Engineer: A methionine lies among the hydrophobic residues of this site, with aspartates on either side. The target is a two-component system response regulator from Acuticoccus, possibly just one domain of it, and the binder is a 64-residue minibinder.

Target: MVRADGSAHIIVTNDENRKRTAVSVPPIVAVVDDDESMRDALEALIDSLGYRARTFASADDYLRSKGEVDVGCMILDVQMPGTNGLDLQTQLVEANAAPPIIFVTSYGDDNVRRRAMRGGALYVLEKPVQDRVIIRCLEEALASHQGDA

Starting binder: PPKRYRFNIKYTEEQREKYRRYFEENGVSEEHIELVEKLSREPVEIEDIEELRFVVQLVMIPNA

Predicted complex (target, then binder):
Amino acid sequence: MVRADGSAHIIVTNDENRKRTAVSVPPIVAVVDDDESMRDALEALIDSLGYRARTFASADDYLRSKGEVDVGCMILDVQMPGTNGLDLQTQLVEANAAPPIIFVTSYGDDNVRRRAMRGGALYVLEKPVQDRVIIRCLEEALASHQGDA
Amino acid sequence: PPKRYRFNIKYTEEQREKYRRYFEENGVSEEHIELVEKLSREPVEIEDIEELRFVVQLVMIPNA
Repeated sequence: MVRADGSAHIIVTNDENRKRTAVSVPPIVAVVDDDESMRDALEALIDSLGYRARTFASADDYLRSKGEVDVGCMILDVQMPGTNGLDLQTQLVEANAAPPIIFVTSYGDDNVRRRAMRGGALYVLEKPVQDRVIIRCLEEALASHQGDA
Repeated sequence: PPKRYRFNIKYTEEQREKYRRYFEENGVSEEHIELVEKLSREPVEIEDIEELRFVVQLVMIPNA
């Protein structure tokens, strides 16, 4: 079954209504971004979709809390002070603790994209990102997590 | 009842002009443009999903 890998631009589940509202405990989406406006905006969007958001101002902030929360998906900024987003991805992958990752970055040069994809990221989105694209990416990411549950 | 989300956007004169062009090119309504002007002066509570998604879109523009 290769539908999710080969159809990155469309979450090909049943119809578009399948995952609008969680039937059980809503999954948690982590947002790791040093920009307060970005954290606030994504938190509000995630909550409006019926999911739960947890926001973190740095990679280190996330690492201090990891294991306390079952994260179904992560929206991760690349350019952050200290541990950057690509370094966080590497640490999580090596610890076998990486959830599905969606990168959101101010520009997606080839080095960033290659490293993110090599680390298993589902998407690398370049700002500005349309909200409908973020929503589609979230739905697909959470669909792969839901398959484990 | 739907949640209310409070936003306050840093909205400089330079950003206002950049956002105006973006809004016109993408068909943003005058109601939404006026919302941004209000957000630059005071926090605003947002309950409407279309307004929320618009503010999310706005924050994604670099330098916001």

Analyst: That methionine is the target's Met38. Every structure and outcome here is computed from predicted complexes, not measured. Each variant is compared with the parent sequence, the best design up to that point.

Engineer: The binder's Phe7, on its first strand, rests against target Asp40 and Ala41. With F7L, is predicted binding increased, decreased or unchanged?

Analyst: Essentially unchanged, so Phe7 stays. Leu7 touches only Asp40, while binder Tyr5 picks up target Ser48 and binder Ile9 meets target Ser37, perhaps compensating.

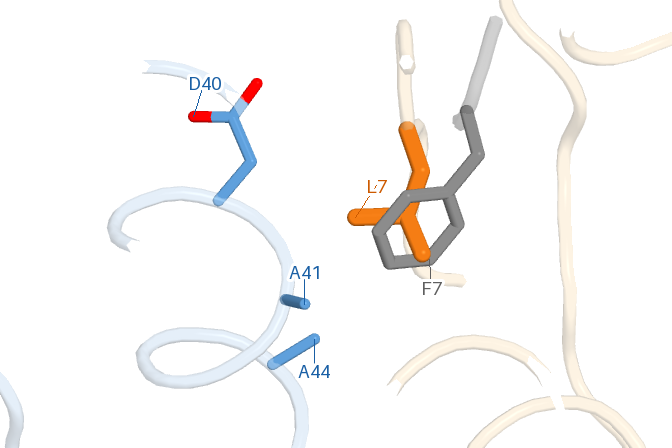
F7L beside Asp40, Ala41 and Ala44, with the old side chain gray, the new one orange and target residues blue. Throughout, dashed lines are the polar contacts of just the one model drawn; the text follows the consensus of the predictions, so the two can differ.

Engineer: Arg53, on the binder's third helix, forms a salt bridge with target Asp131. Is R53D expected to keep, gain or lose binding?

Analyst: Likely to lose it. The complex can no longer be placed reliably, presumably because two repelling carboxylates replace an attractive pair.

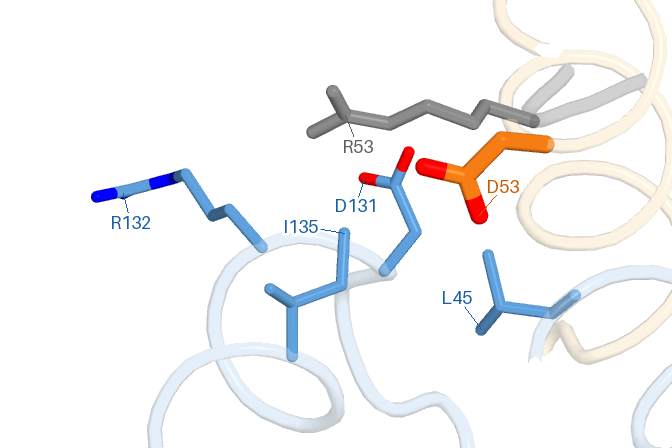
R53D overlaid on the parent's pose, near target Asp131, Arg132 and Ile135.

Engineer: Besides Phe7's contacts, binder Ile49 grazes target Ser48, Leu52 rests on target Ala44, and Val59 covers target Ser37, Met38 and Ala41. F7Q+I49G+L52Y+V59L: keep or toss?

Analyst: Toss; predicted binding worsens, and no dependable pose emerges. Larger side chains may crowd the target helix, or glycine may loosen the binder's, but these effects can't be separated here.

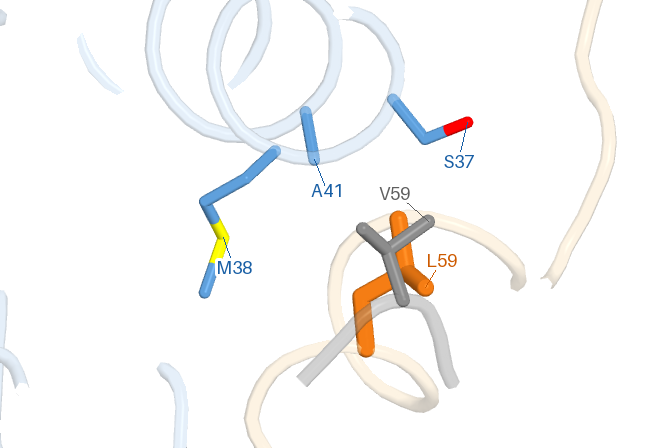
V59L beside target Ser37, Met38 and Ala41.

Engineer: Binder Gln57 touches target Gln130 and hydrogen-bonds to Asp131's backbone, while Ile61 brushes target Pro128. Changing these along with Ile49 and Leu52, does I49V+L52R+Q57R+I61L make a weaker binder?

Analyst: Yes, weaker by prediction, with an uncertain pose. Arginine seems ill-suited to Leu52's nonpolar contact, though any of the substitutions could contribute.

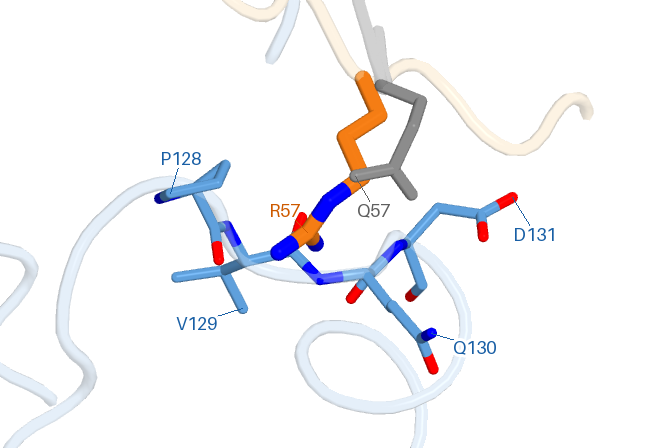
Q57R overlaid on the parent's pose, near target Pro128, Val129, Gln130 and Asp131.

Engineer: Ile9, in a binder loop, has no consistent target contact. How would you classify I9L?

Analyst: Predicted binding increases, and this becomes the parent sequence. Leu9 only skims target Ser37, too little to explain the gain; its different branching may suit the loop better.

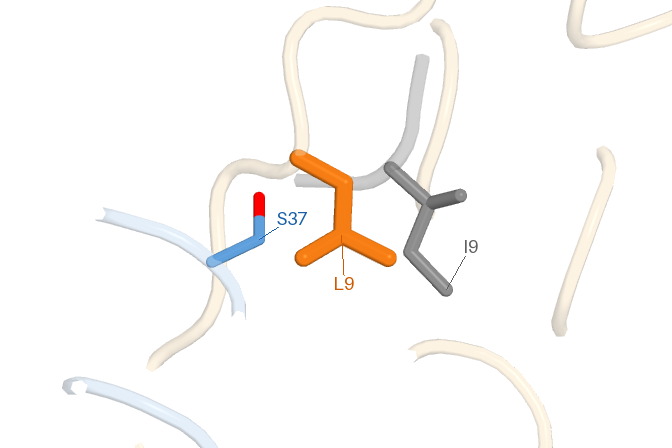
I9L beside target Ser37.

Engineer: Binder Arg53 now touches target Ile135 as well as pairing with Asp131. What is expected of R53M?

Analyst: Likely to lose binding, and the pose becomes unreliable. Methionine is long but neutral, which suggests that nonpolar packing can't replace the salt bridge.

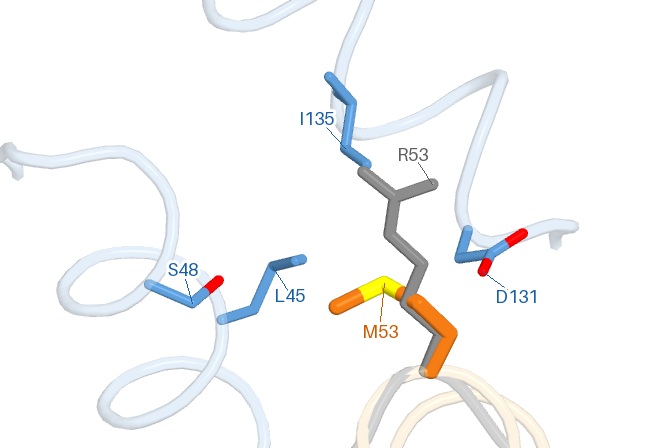
R53M near target Leu45, Asp131 and Ile135.

Engineer: Binder Lys3 pairs with target Asp47, and Met60 nestles among target Met38, Leu42, Val104, Pro128 and Ile134. Keep or toss K3R+M60Q?

Analyst: Either; predicted binding hardly moves, so the parent sequence stands. Arg3 preserves the salt bridge. Gln60 retains Met38 and Pro128, loses the other hydrophobic partners, and hydrogen-bonds to target Val129's backbone. That bond, plus one from binder Gln57 to target Asp131, may offset the lost packing.

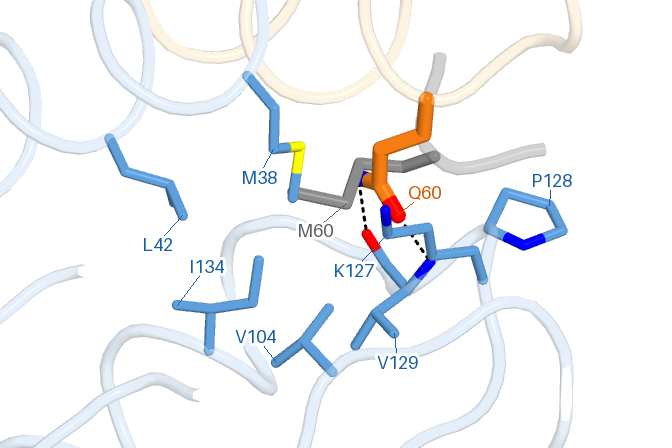
M60Q among target Met38, Leu42, Pro128 and Val129.

Engineer: In the binder, Leu9 skims target Ser37, Gln57 touches target Asp131, Met60 occupies that hydrophobic pocket, and Asn63 has no regular partner. Does L9V+Q57M+M60L+N63T weaken binding?

Analyst: Yes, greatly, in the prediction, and no trustworthy pose remains. Branched leucine might fit the pocket poorly, but this variant can't establish that.

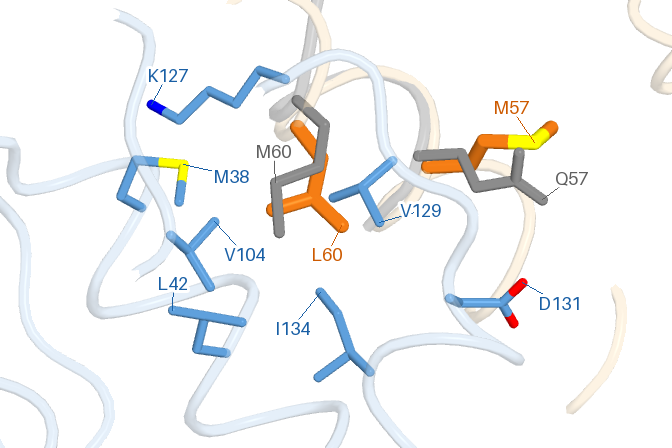
M60L and Q57M near target Met38, Leu42, Asp131 and Ile134.

Engineer: Take the binder's pocket residue Met60 and unengaged Asn63 again. With M60K+N63K, does computed binding rise, fall or hold?

Analyst: It falls sharply, leaving the docking uncertain. Burying lysine's charge among hydrophobic residues is a plausible cause, although Lys63 may contribute.

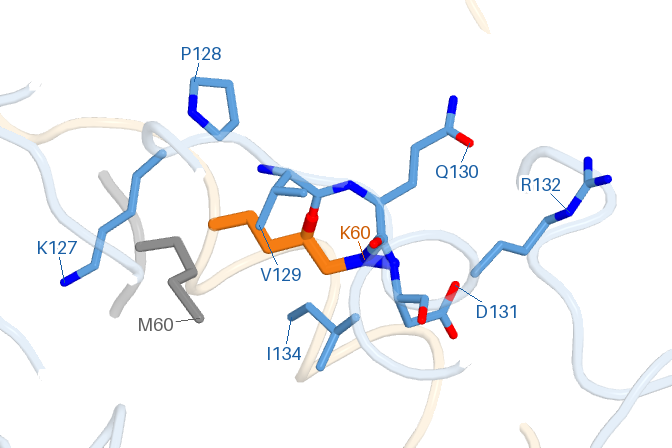
M60K near target Lys127, Pro128 and Ile134.

Engineer: Binder Val59 lies against target Ser37, Met38 and Ala41. Should V59L alone keep, gain or lose binding?

Analyst: Likely to lose it, with no convincing pose. The helices probably sit too close for an extra carbon. This could also contribute to the earlier loss in the variant containing V59L.

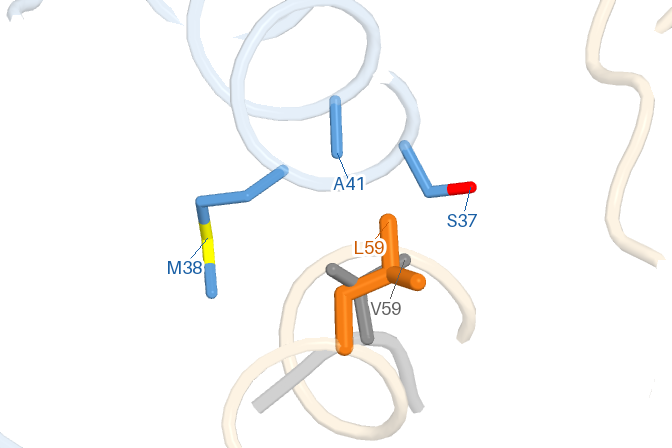
V59L against target Ser37, Met38 and Ala41.

Engineer: Binder Gln57 touches target Asp131, while Tyr19 in the first helix, Val36 in the second and Ile61 in the third make no lasting target contact. Y19F+V36T+Q57M+I61V: keep or toss?

Analyst: Keep; predicted binding improves greatly, giving a new parent sequence. Met57 just reaches target Val129, and the other new residues stay clear. Elsewhere, binder Met60 gains Val129, and Asn63 hydrogen-bonds to target Asp35 and, through its backbone, Ser106. The helix end may be better seated, but no single substitution can take credit.

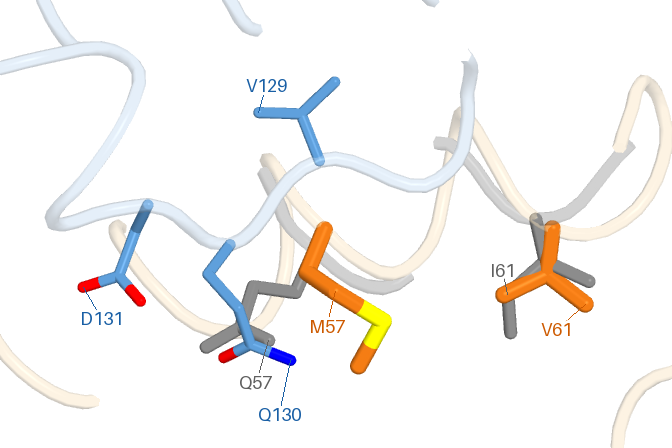
Q57M and I61V near target Val129, Gln130 and Asp131.

Engineer: Binder Phe7 still meets target Asp40 and Ala41, Tyr22 brushes target Pro128, Arg53 pairs with target Asp131, and Asn63 has those hydrogen bonds. Is F7M+Y22D+R53K+N63H a weaker binder?

Analyst: Yes, far weaker as modelled, with no settled pose. Lysine preserves the charge at position 53, but several contacts are disturbed together, so the cause is unresolved.

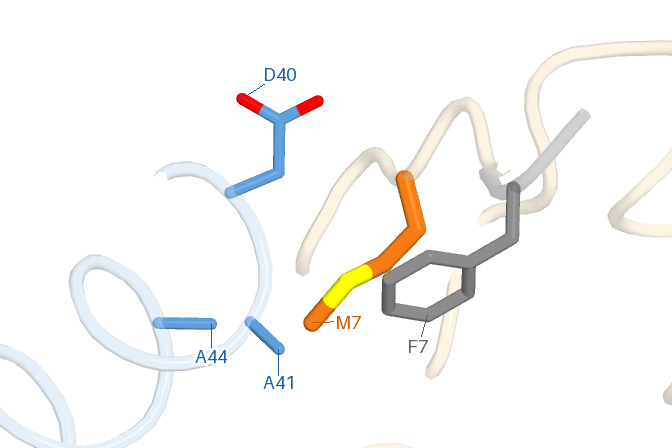
F7M beside target Asp40, Ala41 and Ala44.

Engineer: Pro62, near the end of the binder's third helix, now lacks a stable target contact. Which way does P62G move predicted binding, if at all?

Analyst: Upward, and it joins the parent sequence. Gly62 makes no regular contact either, but binder Val61, Asn63 and Ala64 settle onto target Pro128, Met38 and Lys127 respectively, while Met60 leaves Lys127. Removing proline's rigid ring probably lets the tail rearrange.

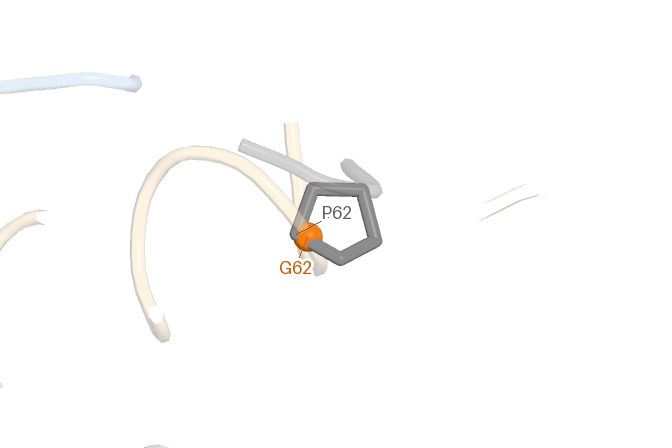
P62G, with no target residue close enough to draw.

Engineer: Neither Tyr11, in a binder loop, nor Glu45, on its second strand, consistently touches the target. What's the expectation for Y11P+E45I?

Analyst: Likely to gain binding, so both are carried forward. Neither new residue engages the target, and binder Tyr22, Arg53 and Met60 lose touch with target Pro128, Ile135 and Val129 respectively. Contacts don't explain this gain. Proline may stiffen the loop, and isoleucine generally favors strands.

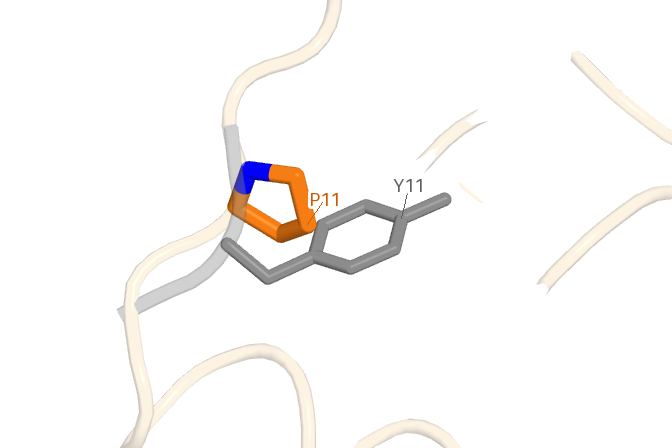
Y11P, with no target residue near enough to show.

Engineer: Binder Phe7 now spans target Asp40, Ala41 and Ala44, and Leu9 still skims Ser37. Keep or toss F7V+L9N?

Analyst: Toss; predicted binding is much worse. Val7 loses steady contact, Asn9 still grazes Ser37, and binder Asn63 gains target Lys127. Valine may be too short where leucine sufficed, though Asn9 could also matter.

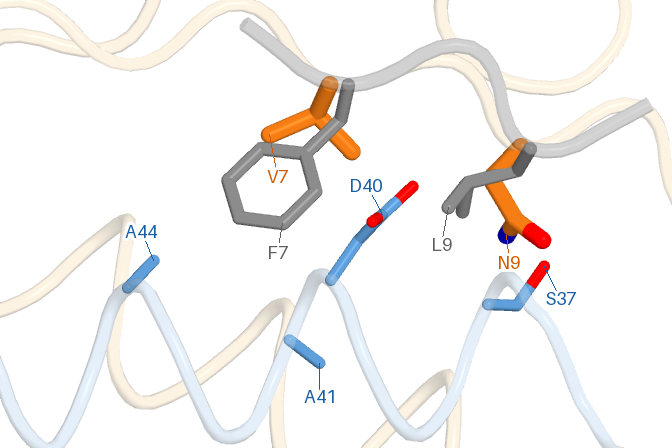
F7V and L9N near target Ser37, Asp40, Ala41 and Ala44.

Engineer: With Leu9 beside target Ser37 and Met60 against target Met38, Val104, Pro128 and Ile134, does L9M+M60W weaken the binder?

Analyst: Yes, it is predicted to be weaker. Met9 still brushes Ser37. Trp60 adds target Leu42, Lys127 and Val129 but loses Ile134, and binder Asn63's backbone bonds to target Ser106. The rigid ring may fit poorly despite its wider reach, although this pair doesn't isolate it.

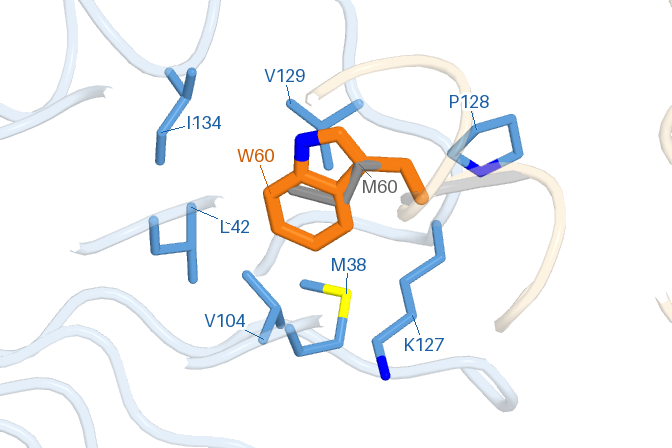
M60W among target Met38, Leu42, Val104 and Ile134.

Engineer: Binder Phe7 and Leu52 both touch target Ala44, with Phe7 also on Asp40 and Ala41. How do you classify F7Y+L52I?

Analyst: A large decrease in predicted binding. Tyr7 hydrogen-bonds to Asp40's backbone but leaves Ala44, while Ile52 adds target Leu45. Despite extra packing elsewhere along the third helix, binder Lys3 and Tyr5 lose hydrogen bonds to the backbones of target Asp47 and Ser48. Together the substitutions may displace the first strand.

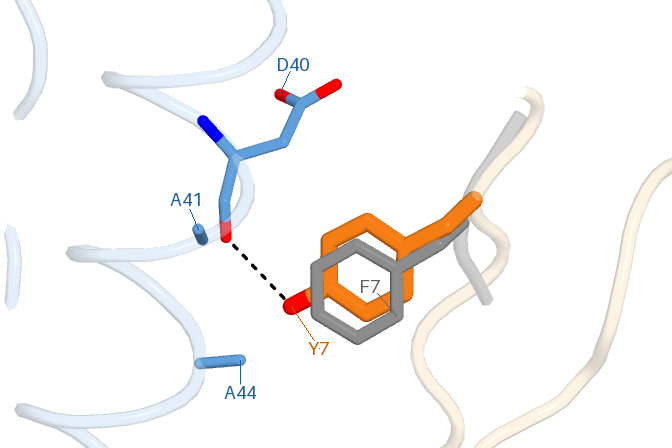
F7Y beside target Asp40, Ala41 and Ala44.

Engineer: Binder Met60 still contacts target Met38, Val104, Pro128 and Ile134. Is M60Y expected to keep, gain or lose binding?

Analyst: Likely to lose it. Tyr60 gains target Lys127 and Val129 but misses Ile134. Binder Arg53 regains target Ile135, while Asn63 comes off Met38. Since glutamine also misses Ile134 without an evident penalty, ring bulk and stiffness seem the likelier trouble.

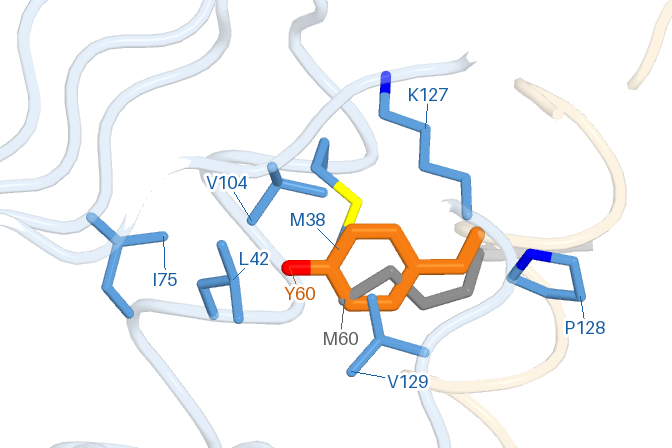
M60Y among target Met38, Val104, Lys127, Pro128 and Val129.

Engineer: Which design comes out best overall?

Analyst: The one carrying I9L+Y11P+Y19F+V36T+E45I+Q57M+I61V+P62G. It is predicted to bind far better than the start, with a confidently modelled interface.

Final binder: PPKRYRFNLKPTEEQREKFRRYFEENGVSEEHIELTEKLSREPVIIEDIEELRFVVMLVMVGNA

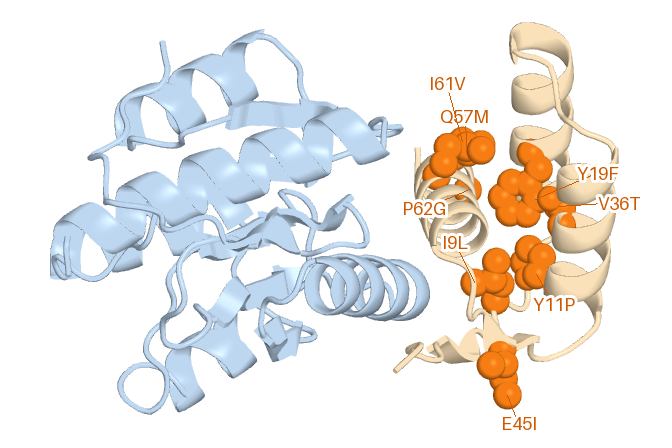
The final complex, with the target pale blue, the binder pale orange and side chains that differ from the start as orange spheres.

Engineer: So what does this target want from a binder?

Analyst: The predictions favor a positive residue at binder position 3 for target Asp47, Tyr5 hydrogen-bonding to Asp47 and Ser48, and Arg53 paired with Asp131. Between them, binder Phe7, Leu52, Val56 and Val59 supply nonpolar cover for the target helix around Ala41 and Ala44; leucine also serves at 7. Position 60 suits a slender, flexible, uncharged side chain in the pocket by target Met38, with methionine retained and glutamine apparently tolerated.

The predicted gains come from positions with little direct contact, including Leu9 and Gly62, the latter apparently freeing the tail to lie along target Lys127 and Pro128. The predictions argue against removing the charge at 53, enlarging Val59 or putting an aromatic ring at 60, and less certainly against lysine at 60 or valine at 7.